Designing a minibinder for the putative N-acetyltransferase YvbK

The target is YvbK from Planctomycetota, or possibly one domain of it: MTITTLMQYTIKLISHTQAPLDLLLEADPSVEKINAYLPHSHCYAAITSINQICGLYVLTPHSSNTIELMNLAVYPDHQKQGIGTTLLKHAIQTARSRHYHTLTLGTGIFGYQLPFYQSLGFTPTYSIPNYFLNHYSKIIYESGKQHHHMTCLSYSLE

The starting binder is: MDENVKEQLDMMEEFIKEFLESDDQEEVVEEFEEDMEEFVEENEITEEQTFEAIDELEARIKEAGLEKNPTVMEALYLIYLFFRHYFYYVKNQ

A model of the two together, with the target as the first chain:
């Protein structure tokens, strides 16, 4: 029997108290920062048919018109199956359906590269110097290099 | 515009101006955070009022053509961070 087994999941709104801390830490290694944004956020999870969370994202408003993608993570056992891309596309549509004008994100938090975000329509706007040095208690590495600066990207939802 | 929203907005704009001009940006941030915290507490400013002030600030930055100025946008992000932490503590205290 030759069958390609496809993981089935749906993306659902969850309470911020249902968001697994170990999954949030995969993308953002600061409990302090997670605690600051998570209660004020819209959390969505990719949930399998057996009610296992395999990935999530967190959107946090800055204003009535600007919302930021603060966290996007997929458990290692579920990575490289397109779930992260599906979650990001879902986040864009969620921000649009909630009537925000702009969705923003910072690079260096989620492990995705700048060309990936640009391919979905995000454009670089500015960088915050030494953001990871100034706001994290641990040194952040990506591809073996220490991350210092956060590049901020925006997506117009209008 | 509500008088308190207008005052918040004035404080944010003065912060950005000082942040752009200062040789000691850490001092400017500390002064803004202290002054804004006092103002928000004394006037019982709501998150909705703060969002209204930030919405107008964002519009003024765009109208002035400053949305790609890295120093202006850094200052704006510091405003976002201040209020995210402030309202977290208020709602959890």
């Amino acid at each position: 029997m030759t069958i390609t087994t496809l993981m089935q999941y749906t993306i659902k709104l969850i309470s911020h108290t249902q968001a697994p801390l170990d999954l949030l830490l995969e993308a953002d290694p600061s409990v302090e920062k997670i605690n600051a944004y998570l209660p004020h956020s819209h959390c969505y999870a990719a949930i399998t048919s057996i009610n296992q969370i395999c990935g999530l994202y967190v959107l946090t408003p800055h204003s009535s018109n600007t919302i930021e993608l603060m966290n996007l993570a997929v458990y290692p056992d579920h990575q490289k199956q397109g779930i992260g891309t599906t979650l990001l596309k879902h986040a864009i549509q969620t921000a649009r359906s909630r009537h925000y004008h702009t969705l923003t994100l910072g690079t260096g938090i989620f492990g995705y590269q700048l060309p990936f975000y640009q391919s979905l329509g995000f454009t670089p706007t500015y960088s915050i110097p030494n953001y990871f040095l100034n706001h994290y208690s641990k040194i952040i590495y990506e591809s073996g290099k220490q991350h210092h600066h956060m590049t901020c990207l925006s997506y117009s939802l209008e | 515009m509500d008088e308190n929203v207008k005052e918040q907005l004035d404080m944010m704009e003065e912060f950005i101006k000082e942040f752009l001009e200062s040789d000691d940006q850490e001092e400017v941030v500390e002064e803004f955070e202290e002054d804004m915290e006092e103002f928000v507490e004394e006037n019982e400013i709501t998150e909705e009022q703060t969002f209204e002030a930030i919405d107008e600030l964002e519009a003024r930055i765009k109208e002035a053509g400053l949305e790609k100025n890295p120093t202006v946008m850094e200052a704006l992000y510091l405003i976002y961070l201040f209020f995210r932490h402030y309202f977290y503590y208020v709602k959890n205290q």

The binder's third helix meets the target loop around Ser63, while its fourth crosses strands bearing Glu68, Tyr126 and Ile128 and reaches the target helix at Ala36. All structures and outcomes here are model predictions, not experimental results. Each variant is compared with the reference, the best design so far.

Binder Tyr77 hydrogen-bonds to target Glu68 and packs against it, Ile128 and Met150. Is Y77M bad news for binding? Yes, predicted binding suffers badly. No reliable pose emerges, probably because methionine offers neither the ring nor the hydroxyl.

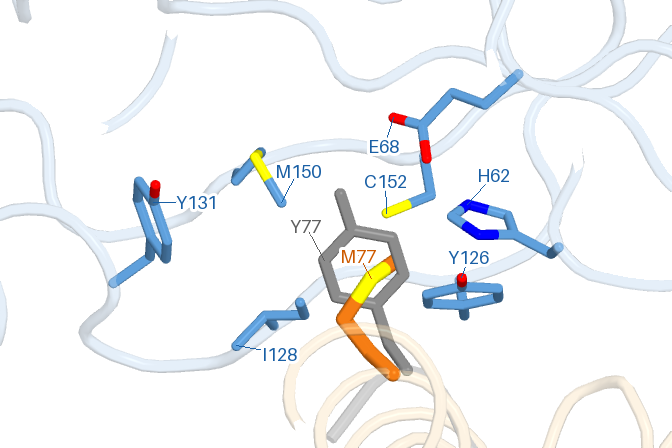
Y77M near target Glu68, Ile128 and Met150, with the old side chain gray, the new one orange and target residues blue. Dashes in these pictures mark polar contacts in a single prediction; the description keeps to bonds found in a majority of the models.

Binder Tyr88 rests on target Asn35, Ala36 and Pro39. How would you describe the impact of Y88F? Negligible, most likely, so the reference stays. Phenylalanine keeps those contacts, suggesting that the hydroxyl adds little here.

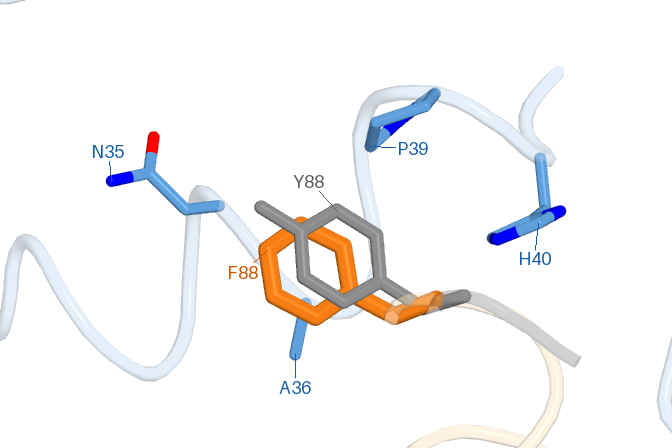
Y88F beside target Asn35, Ala36 and Pro39.

Binder Gln25 has no steady partner, while Met73 touches target Tyr126 and Glu74 touches Ile128. Is the binder worse after Q25R+M73Q+E74Q? No, it is predicted to bind better and becomes the reference. Arg25 grazes target Phe132, both glutamines lie against Tyr126, and Gln74 hydrogen-bonds to the Ser127 backbone. Binder Glu30 and Glu58 gain hydrogen bonds to target Tyr131 and Asn65, respectively. No single substitution can be credited.

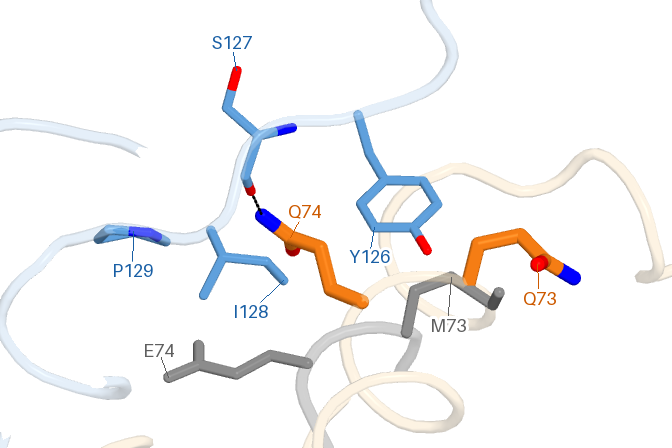
M73Q+E74Q beside target Tyr126, Ser127 and Ile128.

Binder Gln73 lies against target Tyr126. Does Q73W weaken the interaction? Yes, in the model it does. Tryptophan still touches Tyr126, but contacts elsewhere lapse, including binder Glu58's bond to target Asn65. Its bulk may shift the helix.

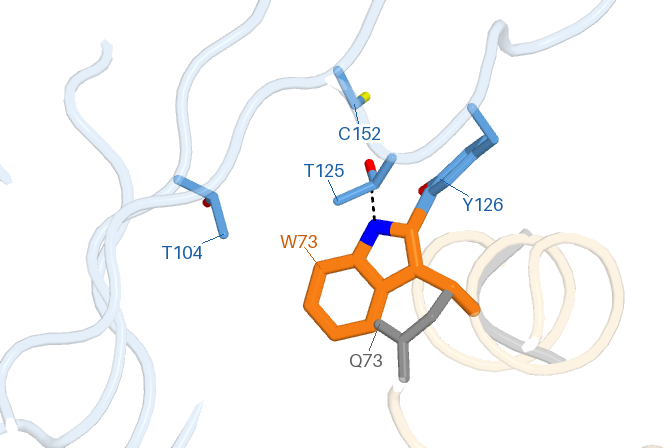
Q73W near target Thr125 and Tyr126.

Binder Lys62 just brushes target Glu158. Is K62R bad news? Yes, predicted binding suffers. Arginine finds no steady partner, and binder Glu30 loses target Tyr131. Positive charge alone seems insufficient.

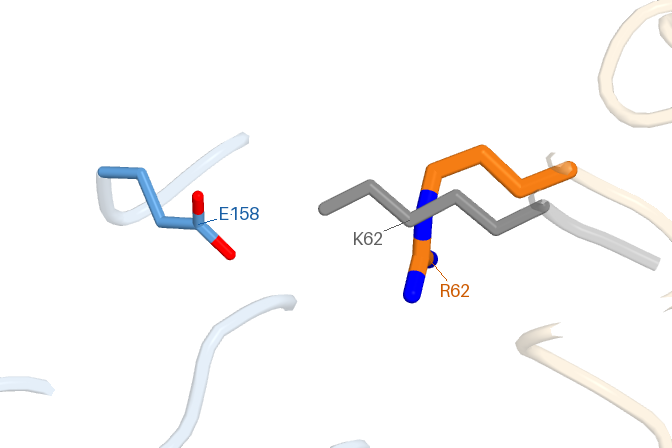
K62R with target Glu158.

Binder Glu26, in the second helix, packs against target Tyr131 and Phe132. What is the impact of E26G? Strongly negative, most likely. Glycine makes no lasting contact, and binder Glu30, Glu58 and Leu78 each lose an interaction. Removing the side chain probably costs packing and may loosen the helix.

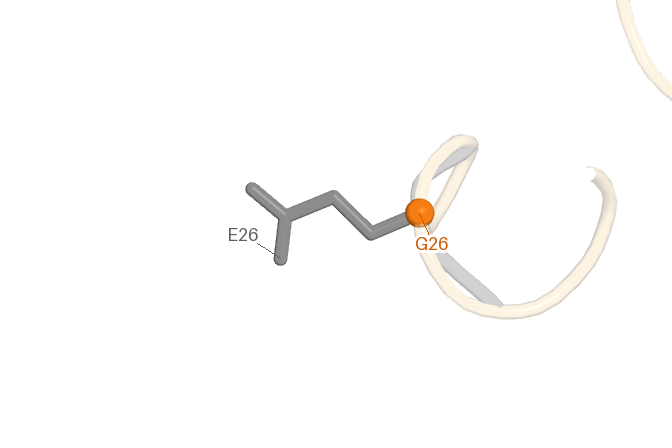
E26G, with the old binder superimposed on the new pose and no target residue near enough to draw.

Binder Leu78 touches target Phe132, and its backbone hydrogen-bonds to Tyr136. Is the binder worse after L78I? Yes, it is predicted to bind worse. Isoleucine keeps Phe132 but loses the backbone bond, and although binder Arg84 gains a bond to target His62, other contacts fade. Branching close to the backbone may fit this helical position poorly.

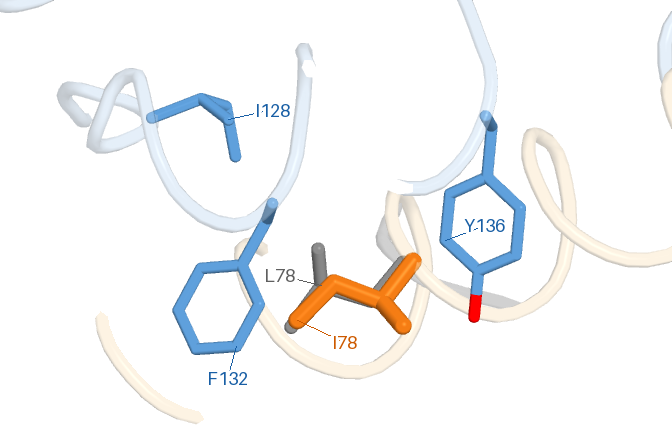
L78I near target Ile128, Phe132 and Tyr136.

Binder Glu30 hydrogen-bonds to target Tyr131 and leans on His135. Does E30Q weaken the interaction? Yes, the modelled interaction weakens. Glutamine holds neither partner, perhaps because a neutral amide accepts the tyrosine's hydrogen bond less strongly than a carboxylate.

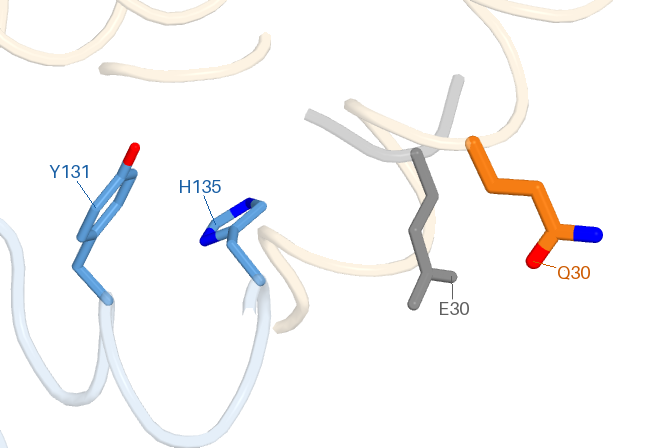
E30Q with target Tyr131 and His135.

Binder Tyr80 sits against target His62 and Thr66. Is Y80L bad news? Yes, predicted binding suffers severely. The binder has no dependable pose, suggesting that leucine cannot replace tyrosine's long, flat side chain.

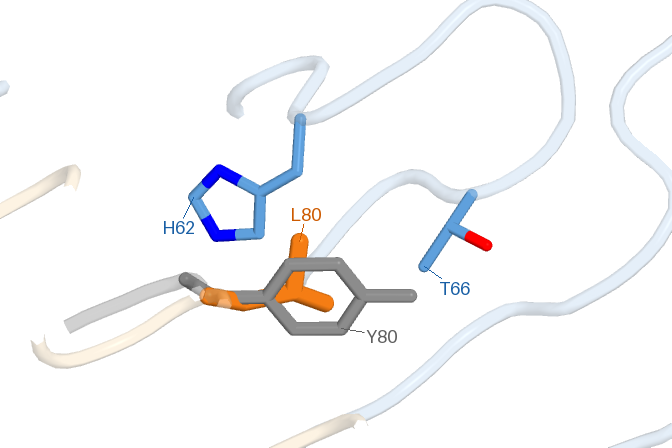
Y80L beside target His62 and Thr66.

Binder Glu30 still engages target Tyr131 and His135. How would you describe the impact of E30S? Negative, most likely. Serine holds neither residue, and binder Glu58 again loses target Asn65. Together with glutamine, this suggests that charge matters, and serine also lacks reach.

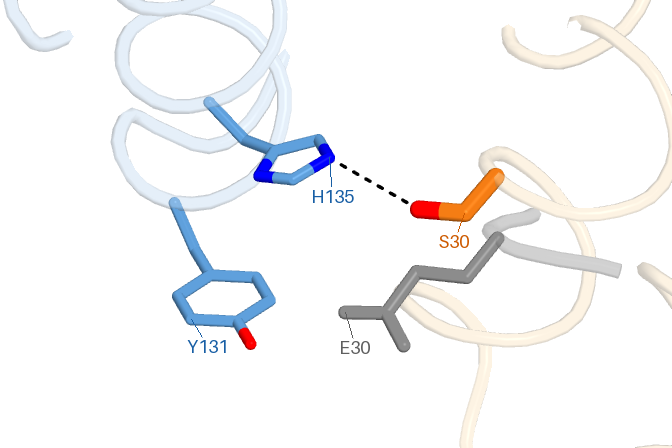
E30S with target Tyr131 and His135.

Binder Asp55 nestles against target Ser64, hydrogen-bonding to its backbone and side chain. Is the binder worse after D55E? Yes, it is predicted to bind far worse. Glutamate keeps the side-chain bond but loses the backbone bond and the packing. An extra methylene probably pushes the carboxylate out of register with the loop.

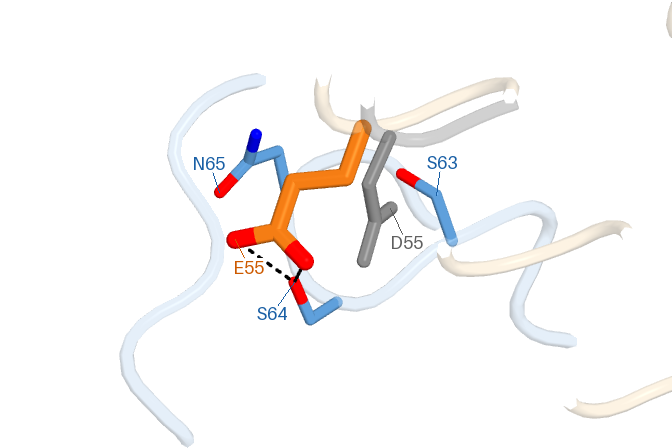
D55E beside target Ser63, Ser64 and Asn65.

Binder Glu26 still rests on target Tyr131 and Phe132. Does E26D weaken the interaction? Yes, according to the model. Aspartate has no steady contact, and nearby binder Val29, Glu30 and Glu33 lose contacts too. As with glycine, the side chain is probably too short, even with the charge preserved.

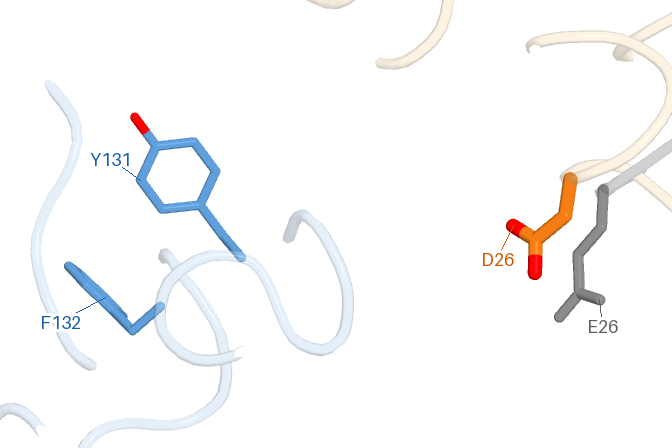
E26D with target Tyr131 and Phe132.

Binder Glu58 hydrogen-bonds to target Ser63, Asn65 and Thr66. Binder Tyr89 bonds to the backbone of target Glu32 and Lys33 and touches Ala36 and Ile139, while binder Asn92 skims target His40. Is E58D+Y89D+N92Q bad news? Yes, predicted binding suffers greatly. No trustworthy pose remains. The shorter side chains at 58 and 89 are plausible causes, but neither is tested alone.

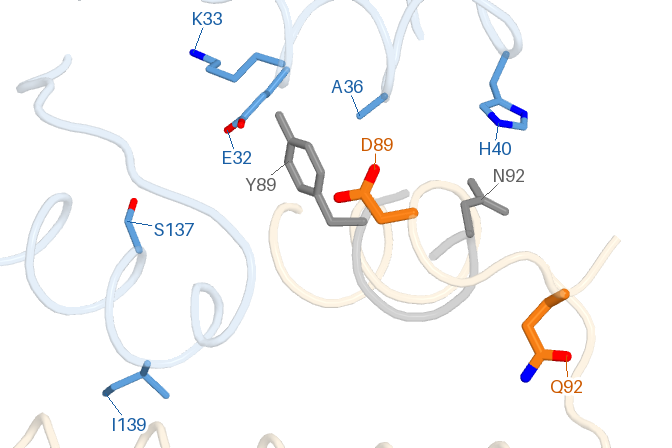
Y89D+N92Q near target Glu32, Lys33, Ala36 and His40.

Binder Phe51 covers target Pro61, His62 and Ser63. What is the impact of F51I? Positive, most likely, and this variant becomes the reference. Isoleucine touches only Ser63, so the contacts do not explain the gain, though a smaller side chain might crowd the loop less.

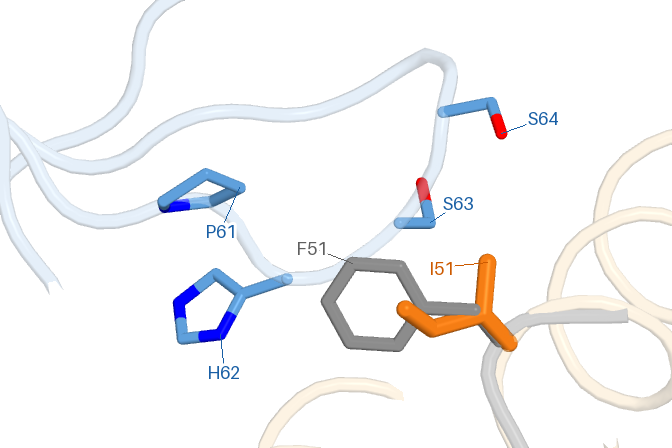
F51I beside target Pro61, His62 and Ser63.

Binder Tyr80 still meets target His62 and Thr66. Is the binder worse after Y80H? Yes, it is predicted to bind much worse. As with leucine, no convincing pose forms. A ring alone seems insufficient, and tyrosine's size or hydroxyl may be needed.

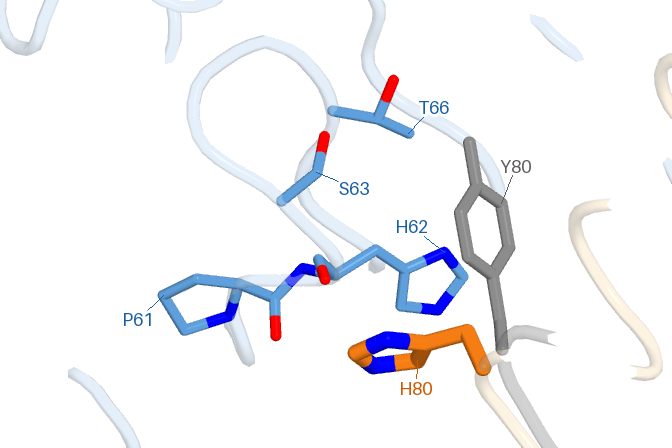
Y80H near target His62 and Thr66.

Binder Leu78 packs against target Phe132. Does L78Y weaken the interaction? No, the predicted interaction tightens, and the substitution is kept. Tyrosine lies on target Ile128 instead, binder Leu81 meets target Tyr131, and binder Lys62 forms a salt bridge with target Glu158. Binder Glu26 and Val29 lose their packing. The longer ring may reach surface that leucine and isoleucine miss, resettling the binder.

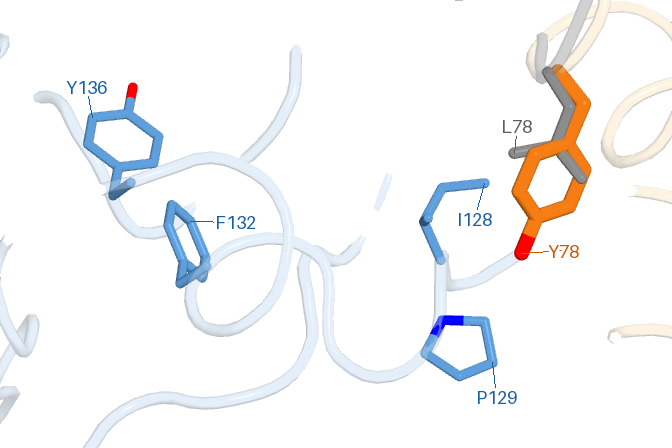
L78Y near target Ile128, Phe132 and Tyr136.

The best design carries Q25R+F51I+M73Q+E74Q+L78Y, has a confidently modelled interface and is predicted to bind far better than the start: MDENVKEQLDMMEEFIKEFLESDDREEVVEEFEEDMEEFVEENEITEEQTIEAIDELEARIKEAGLEKNPTVQQALYYIYLFFRHYFYYVKNQ

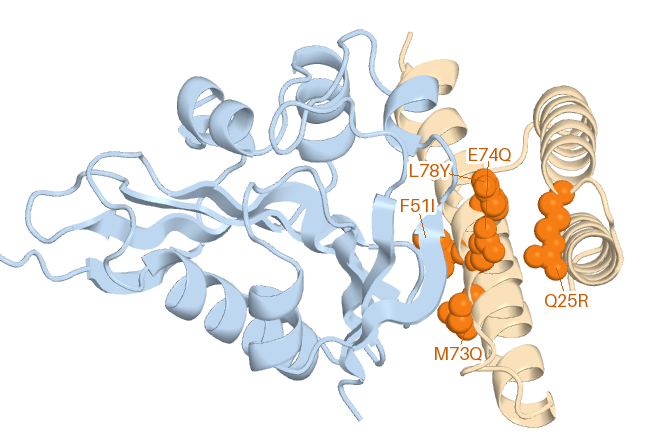
The final complex, with the target pale blue, the binder pale orange and side chains that differ from the start as orange spheres.

What does this target want from a binder? Along the fourth helix, the predictions favor tyrosines: at 77 for target Glu68, Ile128 and Met150, at 78 for Ile128, and at 80 for His62 and Thr66. Binder position 88 appears to need no hydroxyl. The final model also pairs binder Arg84 with target Glu68, Tyr89 with the backbone of target Glu32 and Lys33, and glutamines at 73 and 74 with target Tyr126, though their individual worth is untested.

On the third helix, the predictions favor a short carboxylate at 55 for target Ser64, isoleucine over phenylalanine at 51, and lysine over arginine at 62 for target Glu158, with binder Glu58 bonding to the target loop. Glutamates at binder positions 26 and 30 outperform the replacements tried, although neither is a main contact in the final pose.

The models argue against smaller side chains at 77 and 80, tryptophan at 73 and isoleucine at 78. They also warn against treating aspartate and glutamate as interchangeable, since reach appears to matter even when charge is unchanged.